Student: What is the starting design, and how does it sit on its target?
The target, the protein component of ribonuclease P from a Chromatiales bacterium: MVQRHSSEIKIAGKFIQGQGFPRQNRLTQAANFSHVFKHAQRSGDKYFTILYCRNDLNYPRLGLAIAKKRIRYAVARNRLKRIIRNSFRLAKNQLLGVDIVIMARNQSETAVNGDLFASLEQHWRIVVRINQT
The starting minibinder: DKEKEFREILDKVIKDKEKLKIALELIKKRIPDFDFEIDADKGIIILKDVDGEDDNFEVPAKNIYFLYLDYLEEYGKPGELEEFIEELAKLLD

Computed backbone of the complex, before any changes:
């Protein structure tokens, strides 16, 4: 524990805590969102709504839209974010060239982890087909 | 296809910023569980991350229909989208 506080994590004078989702894979700018929504396709089930489109990059980008009024408790929103990011990280080599926005629906709050991962995996299989058309 | 019809009529409404602002307020009333800010001057809506962990992101106002369609799939009643399309059409008259 103390040795992890040492130089390798903090050498640059900046500590990047909780970095499992690098900035290049984040969909954060208005211009990028405009491109996604202009050509977006949509995939939905009872847990998630996925908006996606091709980008001109060699890596995917992900944006999360988890509304407080749909997922009331912060612990539940943080759980959903972790599950989505972990599923994305496992799939991102298959998602090359795709920009993705995920919205959580109310029923995702009480779903078991296995059902959420299965839903996301099915969505990824749909999303990767954008490169086939 | 009602989703295509909705998008097409919204595309006509957004050409006039005053009509766009009215349409966005109508949609906002119909999805009370989703809070967003309207910036008509930029033609966008702003979705804020209430936990501060993710960046806020701006959505082009014309793509608000994704939020409304998402709401309708979860909570919508038969014919509700058709009624809203008719309401939007009155803005074009």
């Amino acid at each position: 524990m103390v040795q992890r506080h040492s130089s390798e994590i903090k050498i640059a004078g900046k500590f990047i805590q909780g970095q499992g989702f690098p900035r290049q894979n984040r969909l954060t700018q208005a211009a990028n969102f405009s491109h996604v929504f202009k050509h977006a396709q949509r995939s939905g089930d009872k847990y998630f709504t996925i908006l996606y489109c091709r980008n001109d990059l060699n890596y995917p980008r992900l944006g999360l839209a988890i509304a407080k009024k749909r997922i009331r408790y912060a612990v539940a929103r943080n759980r959903l974010k972790r599950i989505i990011r972990n599923s994305f990280r496992l799939a991102k080599n298959q998602l090359l060239g795709v920009d993705i926005v995920i919205m959580a629906r109310n029923q995702s709050e009480t779903a078991v982890n296995g059902d959420l991962f299965a839903s996301l995996e099915q969505h990824w299989r749909i999303v990767v087909r954008i490169n086939q058309t | 296809d009602k989703e295509k019809e909705f998008r097409e009529i919204l595309d006509k409404v957004i050409k006039d910023k005053e009509k766009l602002k009215i349409a966005l307020e109508l949609i906002k009333k119909r999805i009370p569980d989703f809070d967003f800010e309207i910036d008509a001057d930029k033609g966008i809506i702003i979705l804020k991350d209430v936990d501060g962990e993710d960046d806020n992101f701006e959505v082009p106002a014309k793509n608000i229909y994704f939020l409304y369609l998402d709401y309708l799939e979860e909570y919508g009643k038969p014919g509700e989208l058709e009624e809203f399309i008719e309401e939007l059409a009155k803005l074009l008259d």

Tutor: It has no dependable placement on the target. The structures and binding effects we discuss are all predictions, not measurements. Every substitution is in the binder, and each variant is compared with the parent, the best design so far.

Student: What does L47->F do in the second strand?

Tutor: It is predicted to be tolerated. The aromatic ring finds no consistent contact with the target, and the starting design remains the parent.

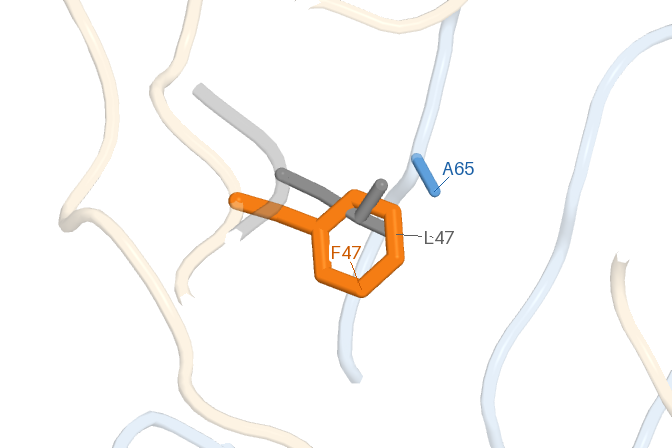
L47->F is shown near target A65, with the old side chain gray, the new one orange and the target blue. Each close-up shows one of several predicted models, with close polar atoms joined by dashes; the text counts only contacts that most of the models share.

Student: And N63->A, in the third helix?

Tutor: That is predicted to stabilize the complex greatly, and it becomes the parent. The binder now has a defined pose, with A63 against target F37. A small nonpolar methyl group probably suits that ring better than a polar amide does.

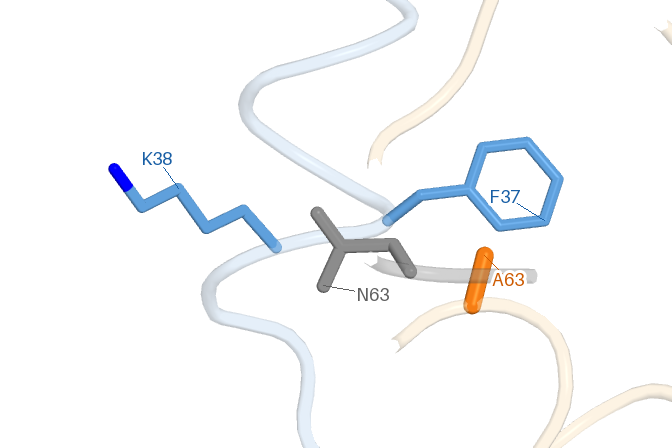
N63->A is shown with target F37 and K38.

Student: What about V50->A, in a loop?

Tutor: It comes out behind in the prediction. V50 rests on target A65, whereas alanine meets target K68 in a shifted pose. Binder D49 and D54 gain salt bridges to target K81, but D49 loses its backbone hydrogen bond to target K68. Valine's bulk may help seat the loop, and it stays.

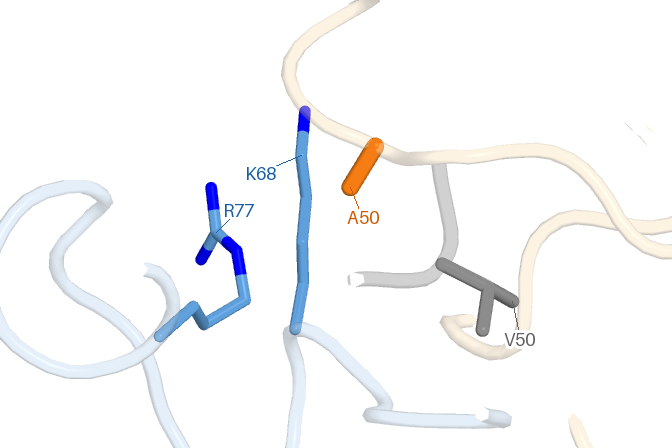
V50->A is shown with target K68 and R77, the old binder overlaid on the new pose.

Student: How does K62->N with L69->F fare?

Tutor: The prediction puts it level with the parent, which is kept. Before and after, these third-helix positions only graze target K38 and R42, respectively, so their chemistry may matter little.

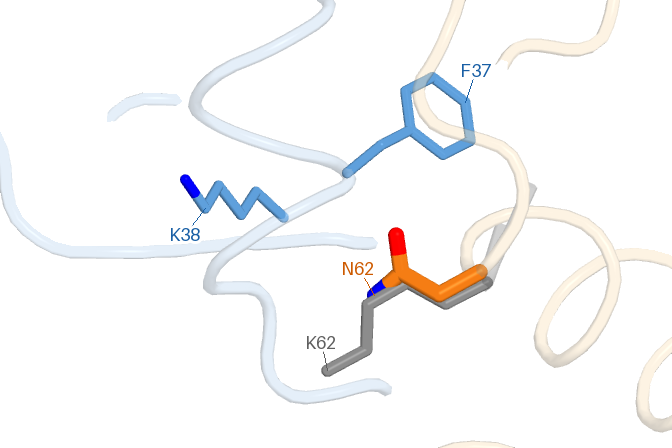
K62->N is shown with target F37 and K38.

Student: And F57->R, in the third strand, with E73->V in the third helix?

Tutor: Together they are predicted to be tolerated, and neither is adopted. Arginine still lies against target F33, as phenylalanine does. Valine gives up E73's salt bridges to target R42 and R105, but binder E74 picks up one with R105, which may compensate.

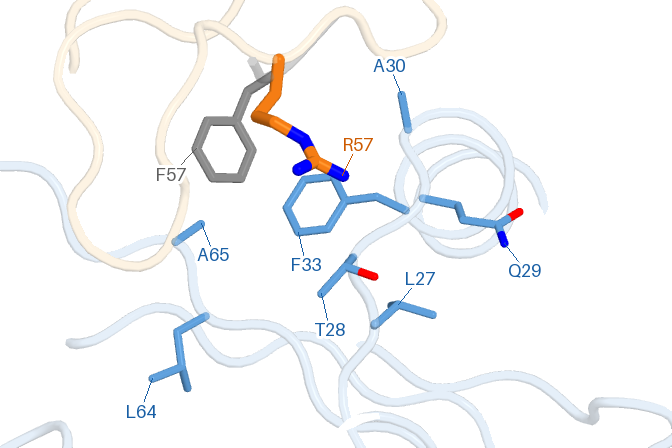
F57->R is shown with nearby target residues, including Q29, F33 and L64.

Student: What happens with A63->M and E73->Y?

Tutor: This variant is predicted to destabilize the complex, so the parent stands. Methionine reaches beyond target F37 to L51 and M103. Tyrosine leans on target R105 without either salt bridge, and binder E74 loses a hydrogen bond to the backbone of target N106. Crowding or lost polar contacts could be responsible, but the substitutions cannot be judged separately.

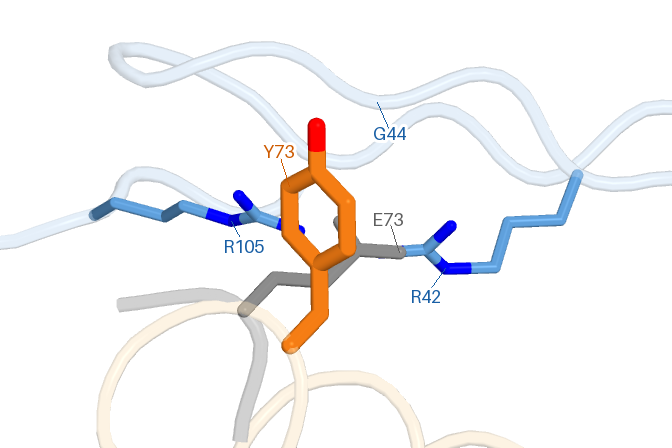
E73->Y is shown with target R42, G44 and R105.

Student: What about D33->G and D49->I, both in loops?

Tutor: The pair is predicted to be damaging and is dropped. Glycine cannot keep D33's salt bridge to target R70. Isoleucine leaves target K68 for A65, displacing binder V50. The backbone hydrogen bonds from binder D49 to target K68 and binder D51 to target I66 both vanish, suggesting a loop out of register.

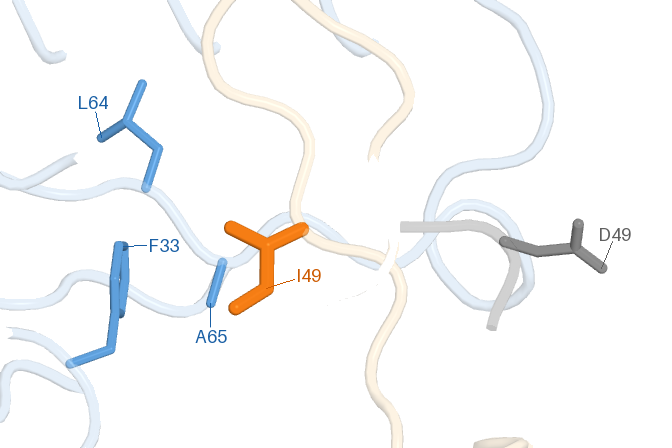
D49->I is shown with target F33, L64 and A65, the old binder overlaid on the new pose.

Student: And D49->M alone?

Tutor: It comes out behind in the prediction, so D49 stays. Methionine also takes V50's place on target A65, and the same backbone bonds disappear. A hydrophobic residue here seems to compete for its neighbor's site, pulling the loop out of line.

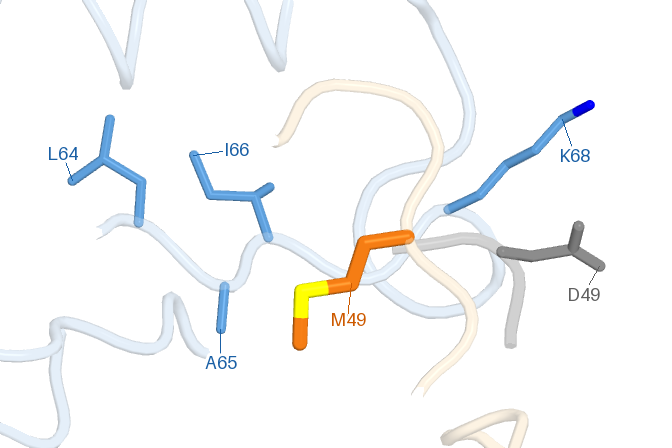
D49->M is shown with target L64, A65, I66 and K68.

Student: What do V59->D and F66->Y do?

Tutor: They are predicted to be severely damaging, and the parent is retained. V59, in the third strand, touches target F37, while F66, in the third helix, nestles among target F37, A40, R42 and L51. The variant has no reliable pose. Burying a charge or a hydroxyl on this largely nonpolar patch is probably costly, though either could dominate.

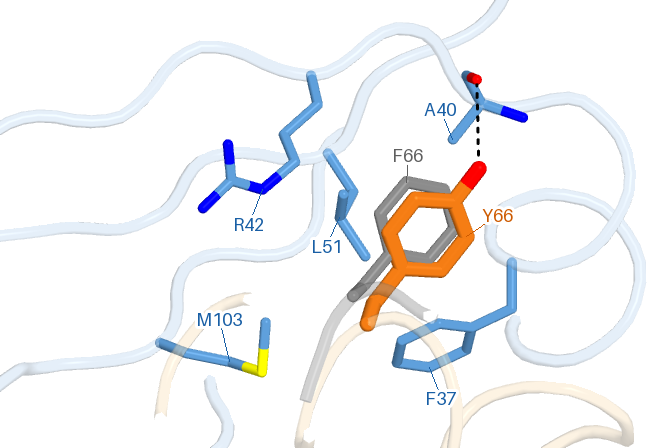
F66->Y is shown with target F37, A40, R42, L51 and M103.

Student: How about E58->L, in the third strand, with L69->N?

Tutor: Both together are predicted to be tolerated, leaving the parent unchanged. E58 has no lasting contact, and leucine merely brushes target A30 and S34. Asparagine loses L69's faint touch on target R42. Both side chains appear peripheral.

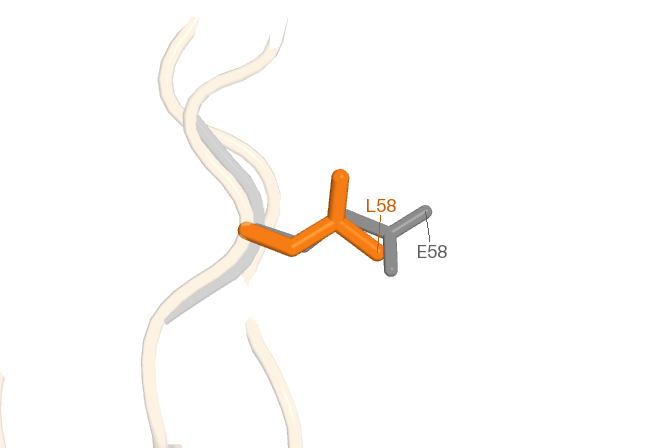
E58->L is shown with no target residue near enough to draw.

Student: And E73->R?

Tutor: The substitution is predicted to destabilize the complex and is not kept. It replaces the bridges to target R42 and R105 with a positive charge beside R42, and binder E3 loses its own bridge there. Binder D70 and E74 form new bridges to these arginines, but repulsion probably outweighs them.

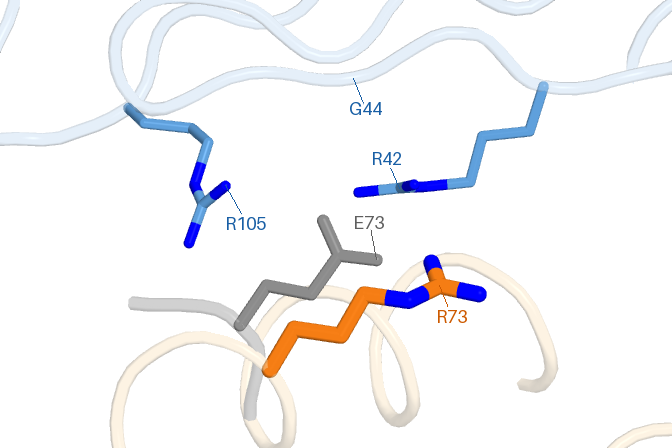
E73->R is shown with target R42, G44 and R105.

Student: What about D55->E, in a loop, with F57->L?

Tutor: This pair is predicted to be advantageous and becomes the parent. Neither acid at 55 holds a target contact, while leucine keeps target F33 and adds Q29. Binder D54 and E58 gain hydrogen bonds to target Q29, and binder D49 gains a salt bridge to target K68. The smaller leucine may let this region settle closer, although its effect is not isolated.

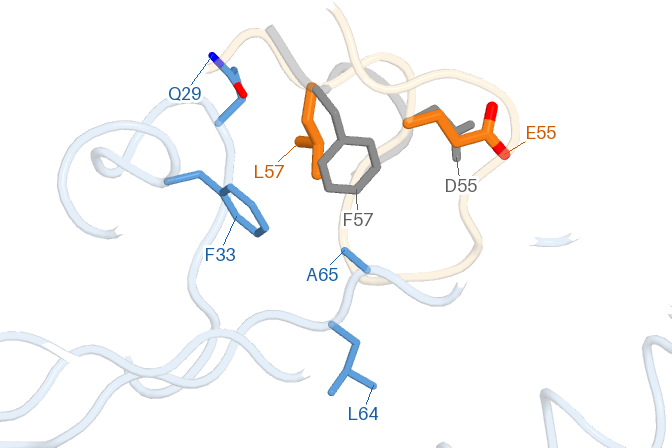
F57->L and D55->E are shown with target Q29, F33, L64 and A65.

Student: And V50->I with E74->N, in the third helix?

Tutor: That comes out ahead in the prediction, and both are carried forward. Isoleucine keeps target A65 but loses I66. Asparagine stays on target R105 but gives up backbone bonds to target N106 and Q107. Binder D49 loses its new salt bridge, while binder F34 and E53 gain packing on target M103 and R26, respectively. These mixed changes do not clearly explain the gain.

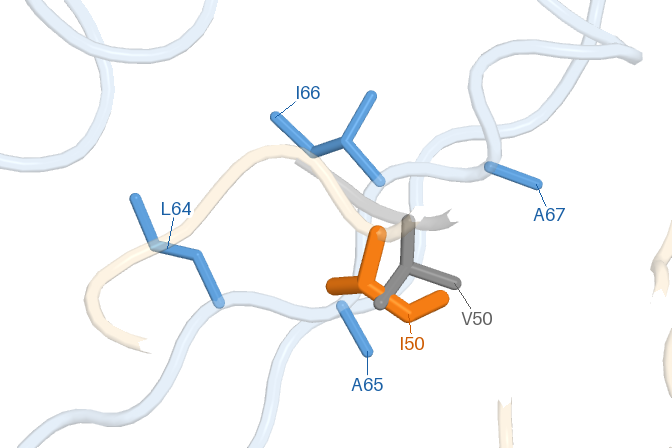
V50->I is shown with target L64, A65, I66 and A67.

Student: What does F66->L do?

Tutor: It falls far behind in the prediction, so F66 stays. Leucine keeps target F37 and L51 but misses A40 and R42, and farther away binder E53 loses target R26 and T28. Being hydrophobic is apparently not enough, and the site seems to need the broad ring.

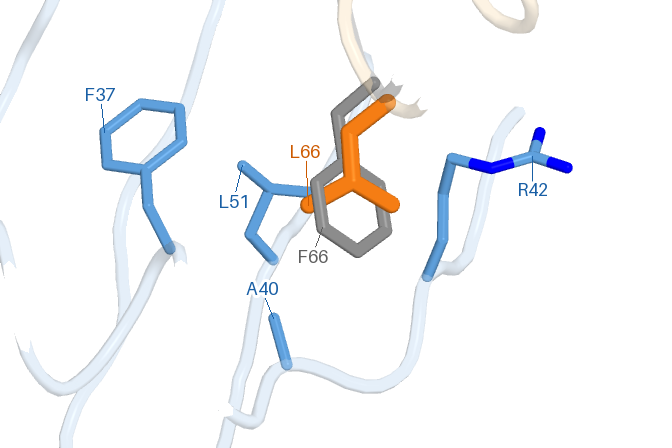
F66->L is shown with target F37, A40, R42 and L51.

Student: And E73->W?

Tutor: It is predicted to be damaging, and glutamate is retained. Tryptophan lies on target R105 but forms neither salt bridge, and binder L69 loses target R42. Since the valine variant is tolerated without those bridges, bulk may add to the cost.

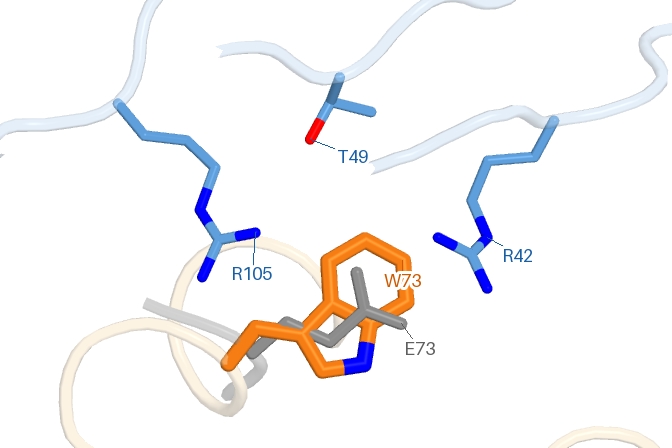
E73->W is shown with target R42, T49 and R105.

Student: How do I50->P and E58->Y fare?

Tutor: They are predicted to destabilize the complex greatly, and neither is kept. The pose shifts, with proline leaving target A65 for K68 and R77, and binder D49 losing its backbone bond to target K68. Tyrosine rests on target Q29 in place of E58's hydrogen bond. The shift recalls V50->A, which points to position 50, but tyrosine may contribute.

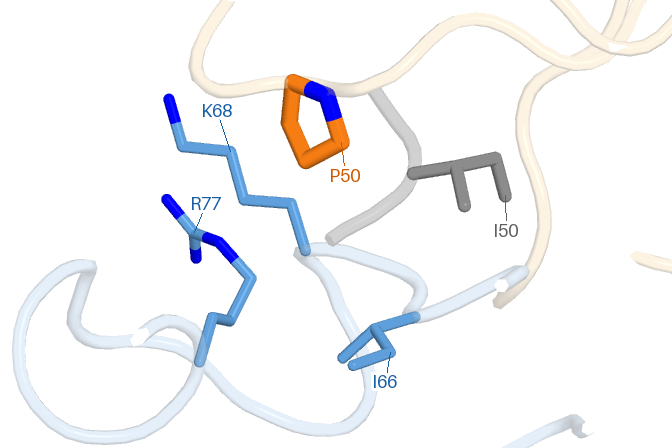
I50->P is shown with target I66, K68 and R77, the old binder overlaid on the new pose.

Student: Which design is best overall?

Tutor: The one carrying N63->A, D55->E, F57->L, V50->I and E74->N. It comes out far ahead of the start in the prediction, with a confidently modelled interface.
Its sequence: DKEKEFREILDKVIKDKEKLKIALELIKKRIPDFDFEIDADKGIIILKDIDGEDENLEVPAKAIYFLYLDYLENYGKPGELEEFIEELAKLLD

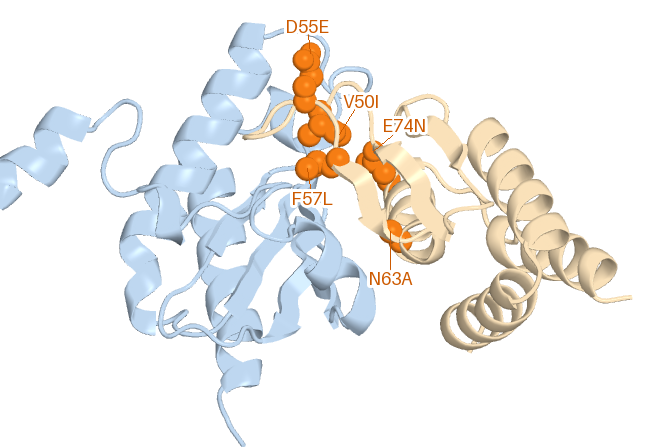
The final complex has the target pale blue, the binder pale orange and the side chains differing from the start as orange spheres.

Student: What does this target want from a binder?

Tutor: The predictions favor nonpolar cover for the patch around target F33, F37 and L51: small A63, aromatic F66, and aliphatic V59 and L57. They also favor a loop with I50 or V50 on target A65, flanked by D49 and D51 making backbone bonds to target K68 and I66.

Around these, acids meet the target's positive charges. Binder D33 pairs with target R70, D35 with K69, D51 with R77 and K81, E53 with R26 and R85, D70 with R70 and R105, and E73 with R42 and R105, though not all are tested individually. Binder positions 62 and 69 look permissive.

The predictions disfavor asparagine at binder position 63, leucine at 66, hydrophobic residues at 49, alanine at 50, and a positive charge or large ring at 73. Proline at 50 and added polarity at 59 or 66 also look risky, though they appear only in paired substitutions.